The starting design is a 75-residue, four-helix minibinder modelled against subunit F of the A-type ATP synthase from Candidatus Bathyarchaeota archaeon. All structures and binding outcomes here are computed predictions, with no affinity measurements behind them.

Target: MGKIAIVADQDTAMLFKLGGIRHTYAVRSQEEVEKVIKEIVEGGDFSVLILMERFAEVVQPLLTRMMKTQKYPIAITIPDRKGPIEKEVDPVFEIIKEALGVELKIKKKG

Starting design: MSLSEAEKINEAISRAARRPPSKEEVSAAISEIMSSKSEAKRKELTSLLKRMQDSSYAFLYAVLKVMLVIRKLQQ

The two are predicted to dock like this:
Amino acid sequence: MGKIAIVADQDTAMLFKLGGIRHTYAVRSQEEVEKVIKEIVEGGDFSVLILMERFAEVVQPLLTRMMKTQKYPIAITIPDRKGPIEKEVDPVFEIIKEALGVELKIKKKG
Amino acid sequence: MSLSEAEKINEAISRAARRPPSKEEVSAAISEIMSSKSEAKRKELTSLLKRMQDSSYAFLYAVLKVMLVIRKLQQ
Repeated sequence: MGKIAIVADQDTAMLFKLGGIRHTYAVRSQEEVEKVIKEIVEGGDFSVLILMERFAEVVQPLLTRMMKTQKYPIAITIPDRKGPIEKEVDPVFEIIKEALGVELKIKKKG
Repeated sequence: MSLSEAEKINEAISRAARRPPSKEEVSAAISEIMSSKSEAKRKELTSLLKRMQDSSYAFLYAVLKVMLVIRKLQQ
């Protein structure tokens, strides 16, 4: 019934797409974000709009205006890619390596 | 009506933001996404995640959990 749209930077959008999410929009500039948001709000049957926090800040005036006349989509933000920094040396890199290694151990070491 | 869907997604994001996830939590989320993918998709995901290696745990976990929640809602 309602669709879920995701608006993000290219890498994050690709991650969602490879994760199986159907309506994923990669944006590279603030102009693209506004264009895509207008299309989703005005023309789509979307119940939820998910976007990166930094884009949400930029388009908040637009969203506030458009949502005066519409109930949907409900806007939800995801934290920035460079969130709070942890006190660890390369912890994300090591975790990605471990997860990928465990998941891909089916591949033989030749 | 679709408010329930939005609430589930918000809850996943809120839990991810409440405190930094552990290594085990991030690793488990990655594995869960990978487990349903073909070898070709796993390779693409691996390359992409390596490009995103400078991302915070909180960000990666939030994205991965949102993916899993949406997958469930689409079922």

Binder helix 1 lies along the target strand carrying I74 and I76, and helix 2 meets target I95, A99 and L100. Helices 3 and 4 cover target L15, F16, L18 and I96, while binder R51 forms a salt bridge with target D11. Below, residues belong to the binder unless marked as the target's. Each mutant is made from and compared with the reference, the best design so far.

The first mutant combines M34R, S55W and V63Y. M34 rests on target L100, S55 grazes target R81 and V92, and V63 sits against target L15 and F16. Computed binding drops sharply, and no reliable complex emerges. A charge at 34 or a large ring at 63 may disturb these hydrophobic contacts.

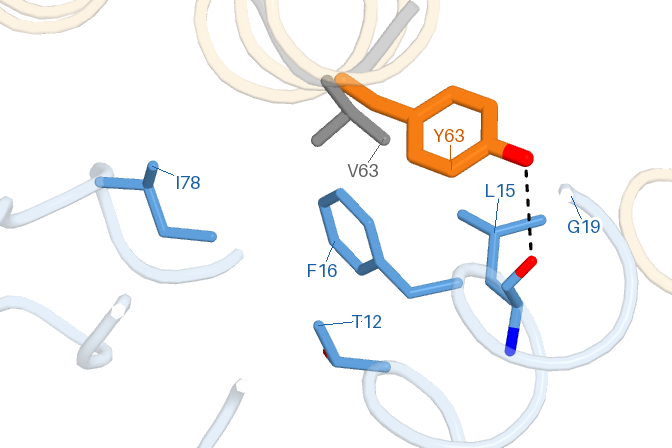
V63Y beside target L15, F16 and I78, with the old side chain gray, the new one orange and target residues blue. These views use one predicted model apiece and draw its polar contacts as dashes; the text counts only contacts that most of the models share.

M34Q, S56R and I70P change the contact with target L100, a loop serine hydrogen-bonded to the backbone of target R81 and G83, and an isoleucine against target I4 and I21. Predicted binding is greatly reduced, and the binder's placement is uncertain. Proline probably disrupts helix 4, though the other mutations may contribute.

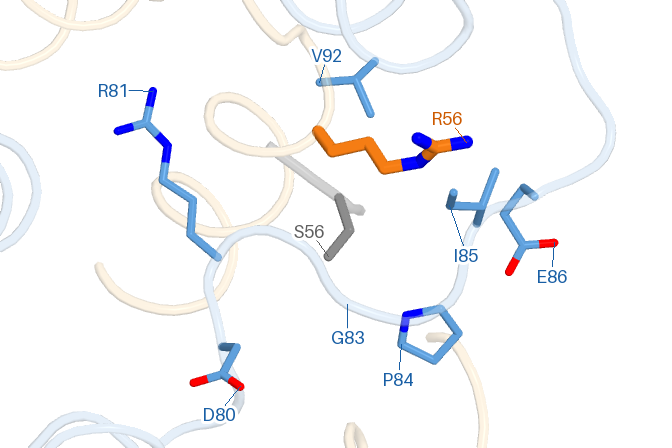
S56R near target R81 and G83, with the mutant overlaid on the reference pose.

Y57L, V63N, M67Y and R71Y all lie in helix 4. Y57 meets target V92 and I95, V63 and M67 share target L15 and F16, and M67 and R71 reach target G19, the latter only slightly. This mutant is far inferior by the score and has no dependable pose. Polar asparagine and a bulky ring at 67 may fit the hydrophobic patch poorly.

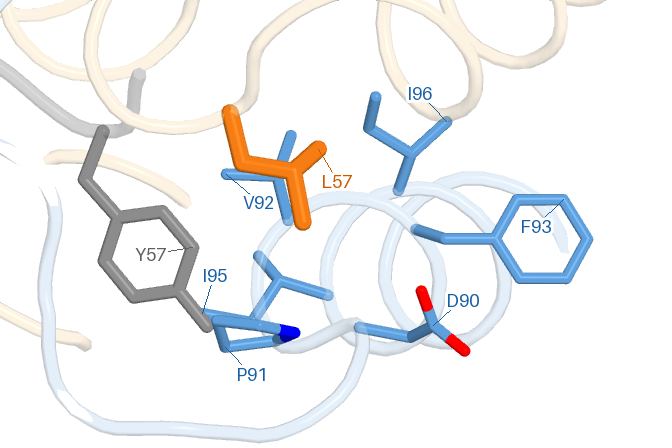
Y57L near target V92 and I95, with the mutant overlaid on the reference pose.

Next come N10K, K37I and D54F. N10 touches target I76, K37 hydrogen-bonds to the backbone of target L18, and D54 brushes target R81. Predicted binding is improved, and all three enter the reference. K10 keeps target I76, I37 skims target L18 and G19, and F54 skims target I96. With the hydrogen bond gone and K41 loosened from target L18, the contacts do not explain the gain.

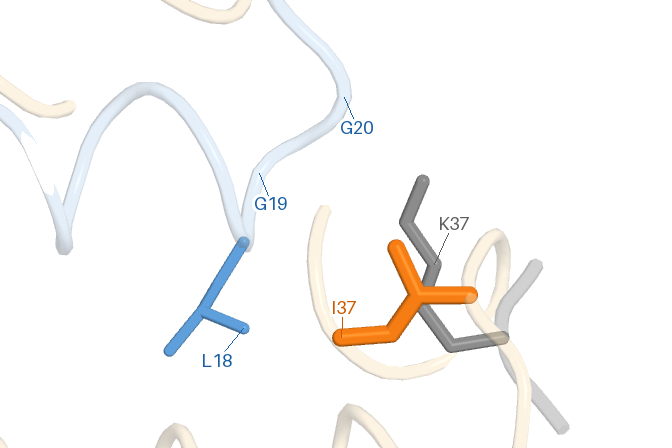
K37I beside target L18, G19 and G20.

K10M, L45P and V63I replace residues that contact target I76, L18 and the L15/F16 pair, respectively. Computed binding falls steeply, leaving no trustworthy pose. Proline within helix 3 is the likeliest cause, so this says little about isoleucine at 63.

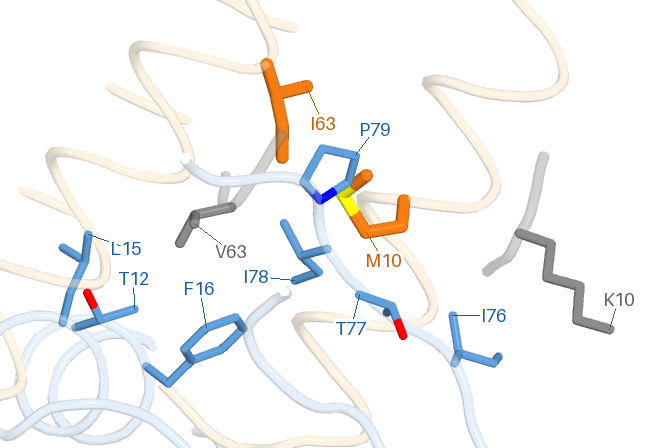
K10M and V63I near target I76, L15 and F16, with the mutant overlaid on the reference pose.

In the mutant with S27D, S56R, F59N and Q74L, the main contact altered is that of F59 with target M52, I78 and D80. S27, S56 and Q74 lie loosely by target A99, K82 and M1, respectively. The set is expected to hurt binding. N59 hydrogen-bonds to the backbone of target P79 and L74 meets target M1, but the binder shifts and position 59 leaves target M52 and I78. The new bond probably cannot replace the ring's packing.

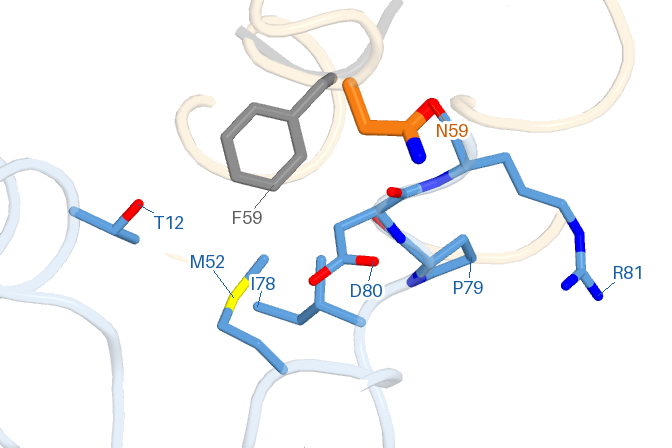
F59N among target M52, I78, P79 and D80.

K41M and E44M alter residues beside target L18, while I70L and L73V alter residues facing target I4, firmly and faintly in turn. Predicted binding is much reduced. Both methionines stay near target L18, L70 adds target I6 and I50, and E5 loses its hydrogen bond to target S47. These differences do not account for so large a loss.

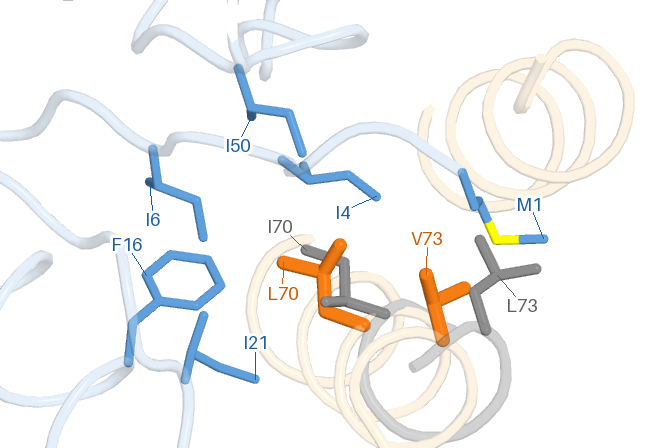
I70L and L73V near target I4, I6, I21 and I50.

L45M, L48V, M52L and M67L exchange hydrophobic residues along one target helix. L45 touches target L18 and the others share target L15, with L48 and M52 also reaching target D11. Computed binding goes up, and this mutant becomes the reference. M45 now spans target L15 and L18, V48 holds target M14 and L15, L52 keeps target D11, and L67 meets target F16, G19 and I21. K41 also regains target L18. A better collective fit seems likely, with no single mutation isolated.

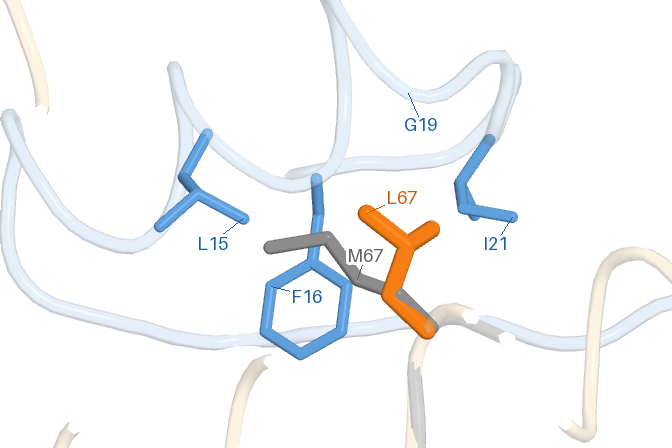
M67L beside target L15, F16, G19 and I21.

I13F, A17V, I30V and L49F follow. I13 lies against target I78 and P79, A17 has no lasting contact, and I30 and L49 share target I96. The result is far inferior by the score. F13 adds target I76 and F49 adds target L15, but V30 loses target I96 and L64 loses target L15. The rings may crowd their neighbours.

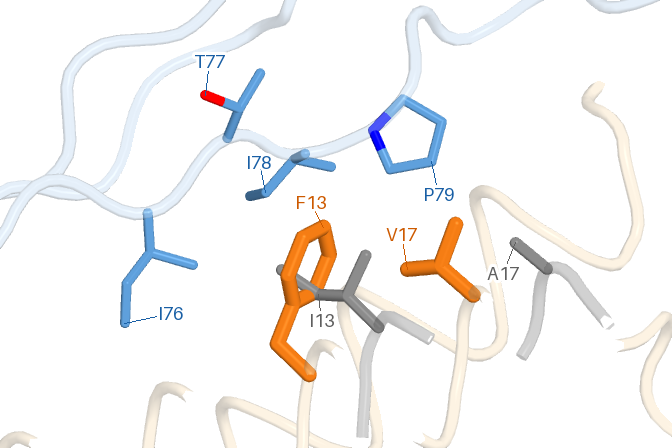
I13F and A17V near target I76, I78 and P79.

R42K, R51G and Q53F replace an arginine near the like charge of target K107, the salt-bridge partner of target D11, and a glutamine against target F93. Predicted binding is greatly reduced. None of the new residues holds a contact, and the binder moves, loosening helix 1. Glycine plausibly costs both the salt bridge and helix stability.

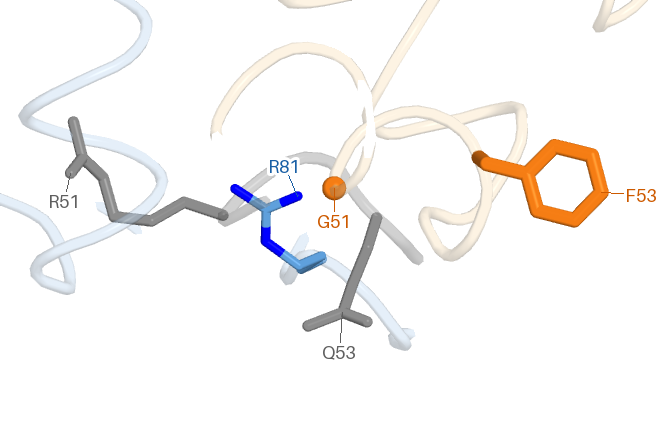
Q53F and R51G with target R81, the reference binder overlaid on the new pose.

Another mutant carries Q53I, A58R, V63S and Q74S. Q53 touches target F93, A58 is free of the target, V63 nestles among target T12, L15, F16 and I78, and Q74 grazes target I21. Computed binding goes down sharply. I53 moves to target V92 and I96, R58 and S74 make no stable contact, and S63 retains only target F16. Serine probably underfills this hydrophobic site.

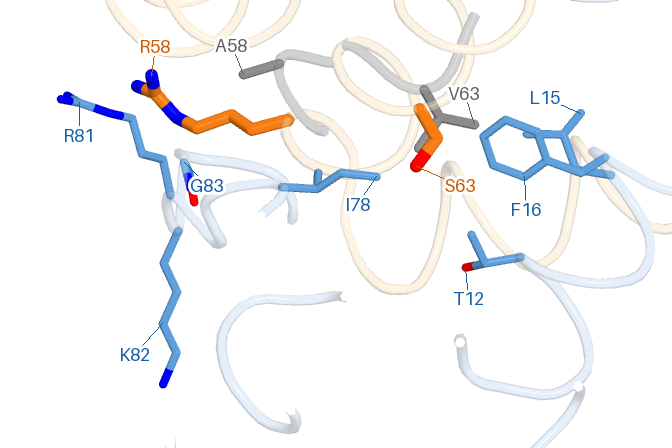
V63S and A58R with target L15, F16, I78 and R81.

K41R, F59Y and A62S alter the contact with target L18, the ring against target M52, I78 and D80, and a faint contact with target I78. These are expected to hurt binding. R41 keeps target L18 and Y59 hydrogen-bonds to target T12, but Y59 and V66 lose target I78, which S62 only brushes. As with F59N, a polar bond seems a poor trade for that packing.

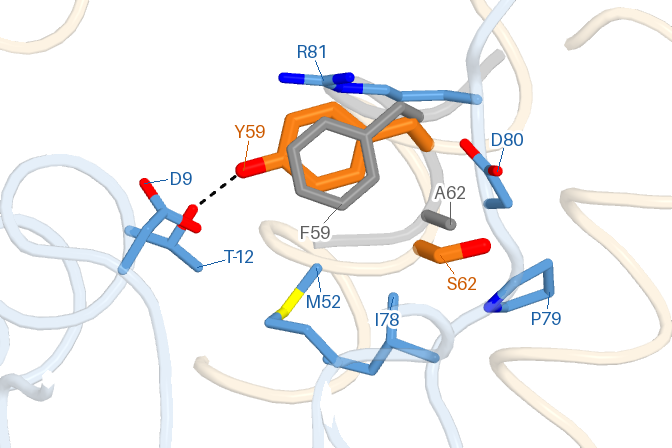
F59Y and A62S near target T12, M52 and I78.

R18E and A58Y change residues with no lasting target contact, while V66I changes one against target F16 and I78. Predicted binding is reduced. I66 keeps both partners, Y58 reaches target P84, and S55 hydrogen-bonds to target R81. The cause is not evident from the contacts.

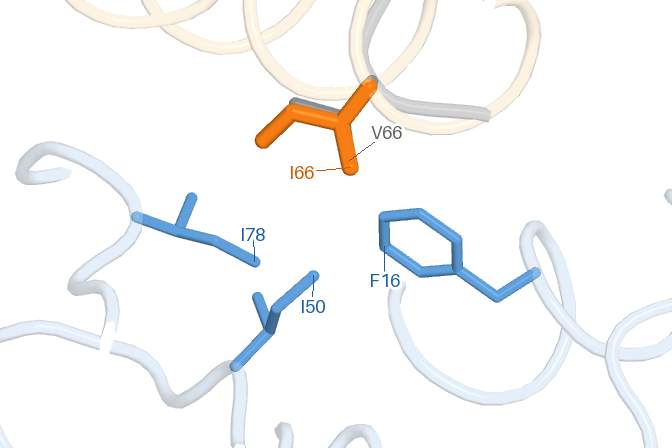
V66I beside target F16, I50 and I78.

K23R, M34V, L52P and L60V affect contacts with target I95, L100 and D11 and a light contact with target L15 and V92, in that order. The mutant is inferior by the score. R23, V34 and V60 all touch the target, but P52 does not, and L64 loses target L15. Proline may distort the end of helix 3.

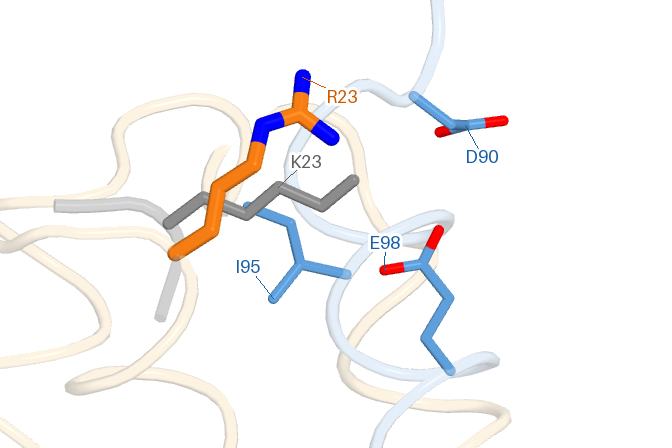
K23R near target D90, I95 and E98.

E5D, E44V and Y57N replace a residue loosely beside target M1, G2 and S47, one on target L18, and the ring on target V92 and I95. Predicted binding is essentially unchanged, and the reference stays. D5 grazes target M1, V44 keeps target L18, and N57 turns to target D90. These positions appear tolerant, although opposing effects could cancel.

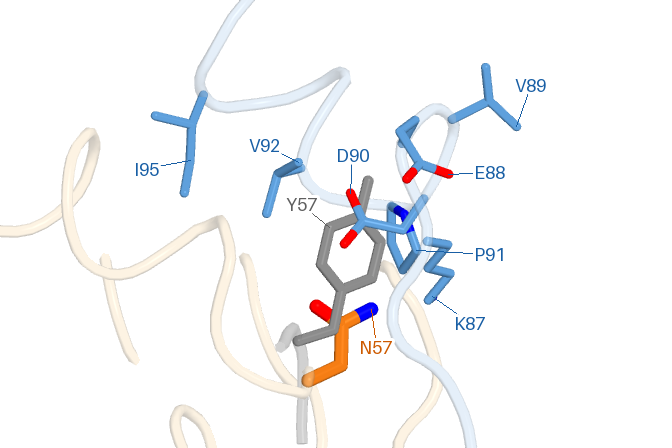
Y57N near target D90, V92 and I95.

S2T, I37L, K41V and V66Y change S2 on target Y72, I37 and K41 by target L18, and V66 on target F16 and I78. Computed binding drops heavily. T2 loses its contact, while L37 and V41 remain by target L18. Y66 adds target I50, I76 and a hydrogen bond to the backbone of target T77, but the binder shifts and I13 and F59 lose target I78. The ring may wedge the surfaces apart.

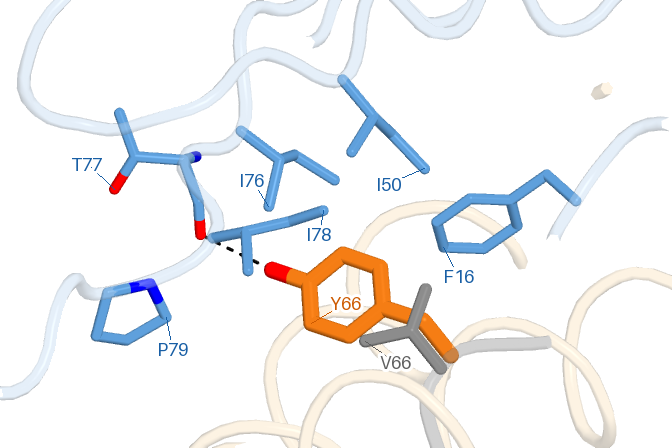
V66Y among target F16, I50, I76, T77 and I78.

The best design overall carries N10K, K37I, L45M, L48V, M52L, D54F and M67L. Its predicted binding is improved over the start, and its interface is modelled with confidence.

Final design: MSLSEAEKIKEAISRAARRPPSKEEVSAAISEIMSSISEAKRKEMTSVLKRLQFSSYAFLYAVLKVLLVIRKLQQ

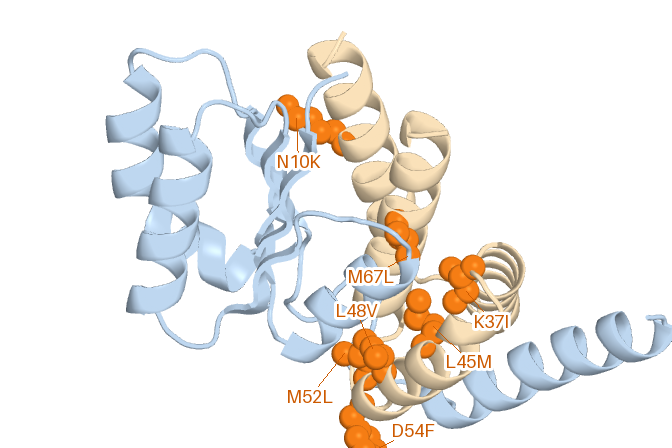
The final complex, with the target pale blue, the binder pale orange and side chains that differ from the start as orange spheres.

The predictions favor a close hydrophobic fit over target L15, F16, L18 and I78, though every position was tested alongside others. Flexible or modest aliphatic side chains suit this surface: M45, V48 and L52 in helix 3, and V63, V66, L67 and I70 in helix 4. They also favor keeping phenylalanine at 59, the R51 salt bridge to target D11, I13 against target I78, and I30, M34 and L49 against target I96 to L100. Positions 5, 44 and 57 seem more forgiving. The changes to avoid are proline in helices, polar residues at 59 or 63, and large rings at 13, 49, 63, 66 or 67, even where they add a contact or hydrogen bond.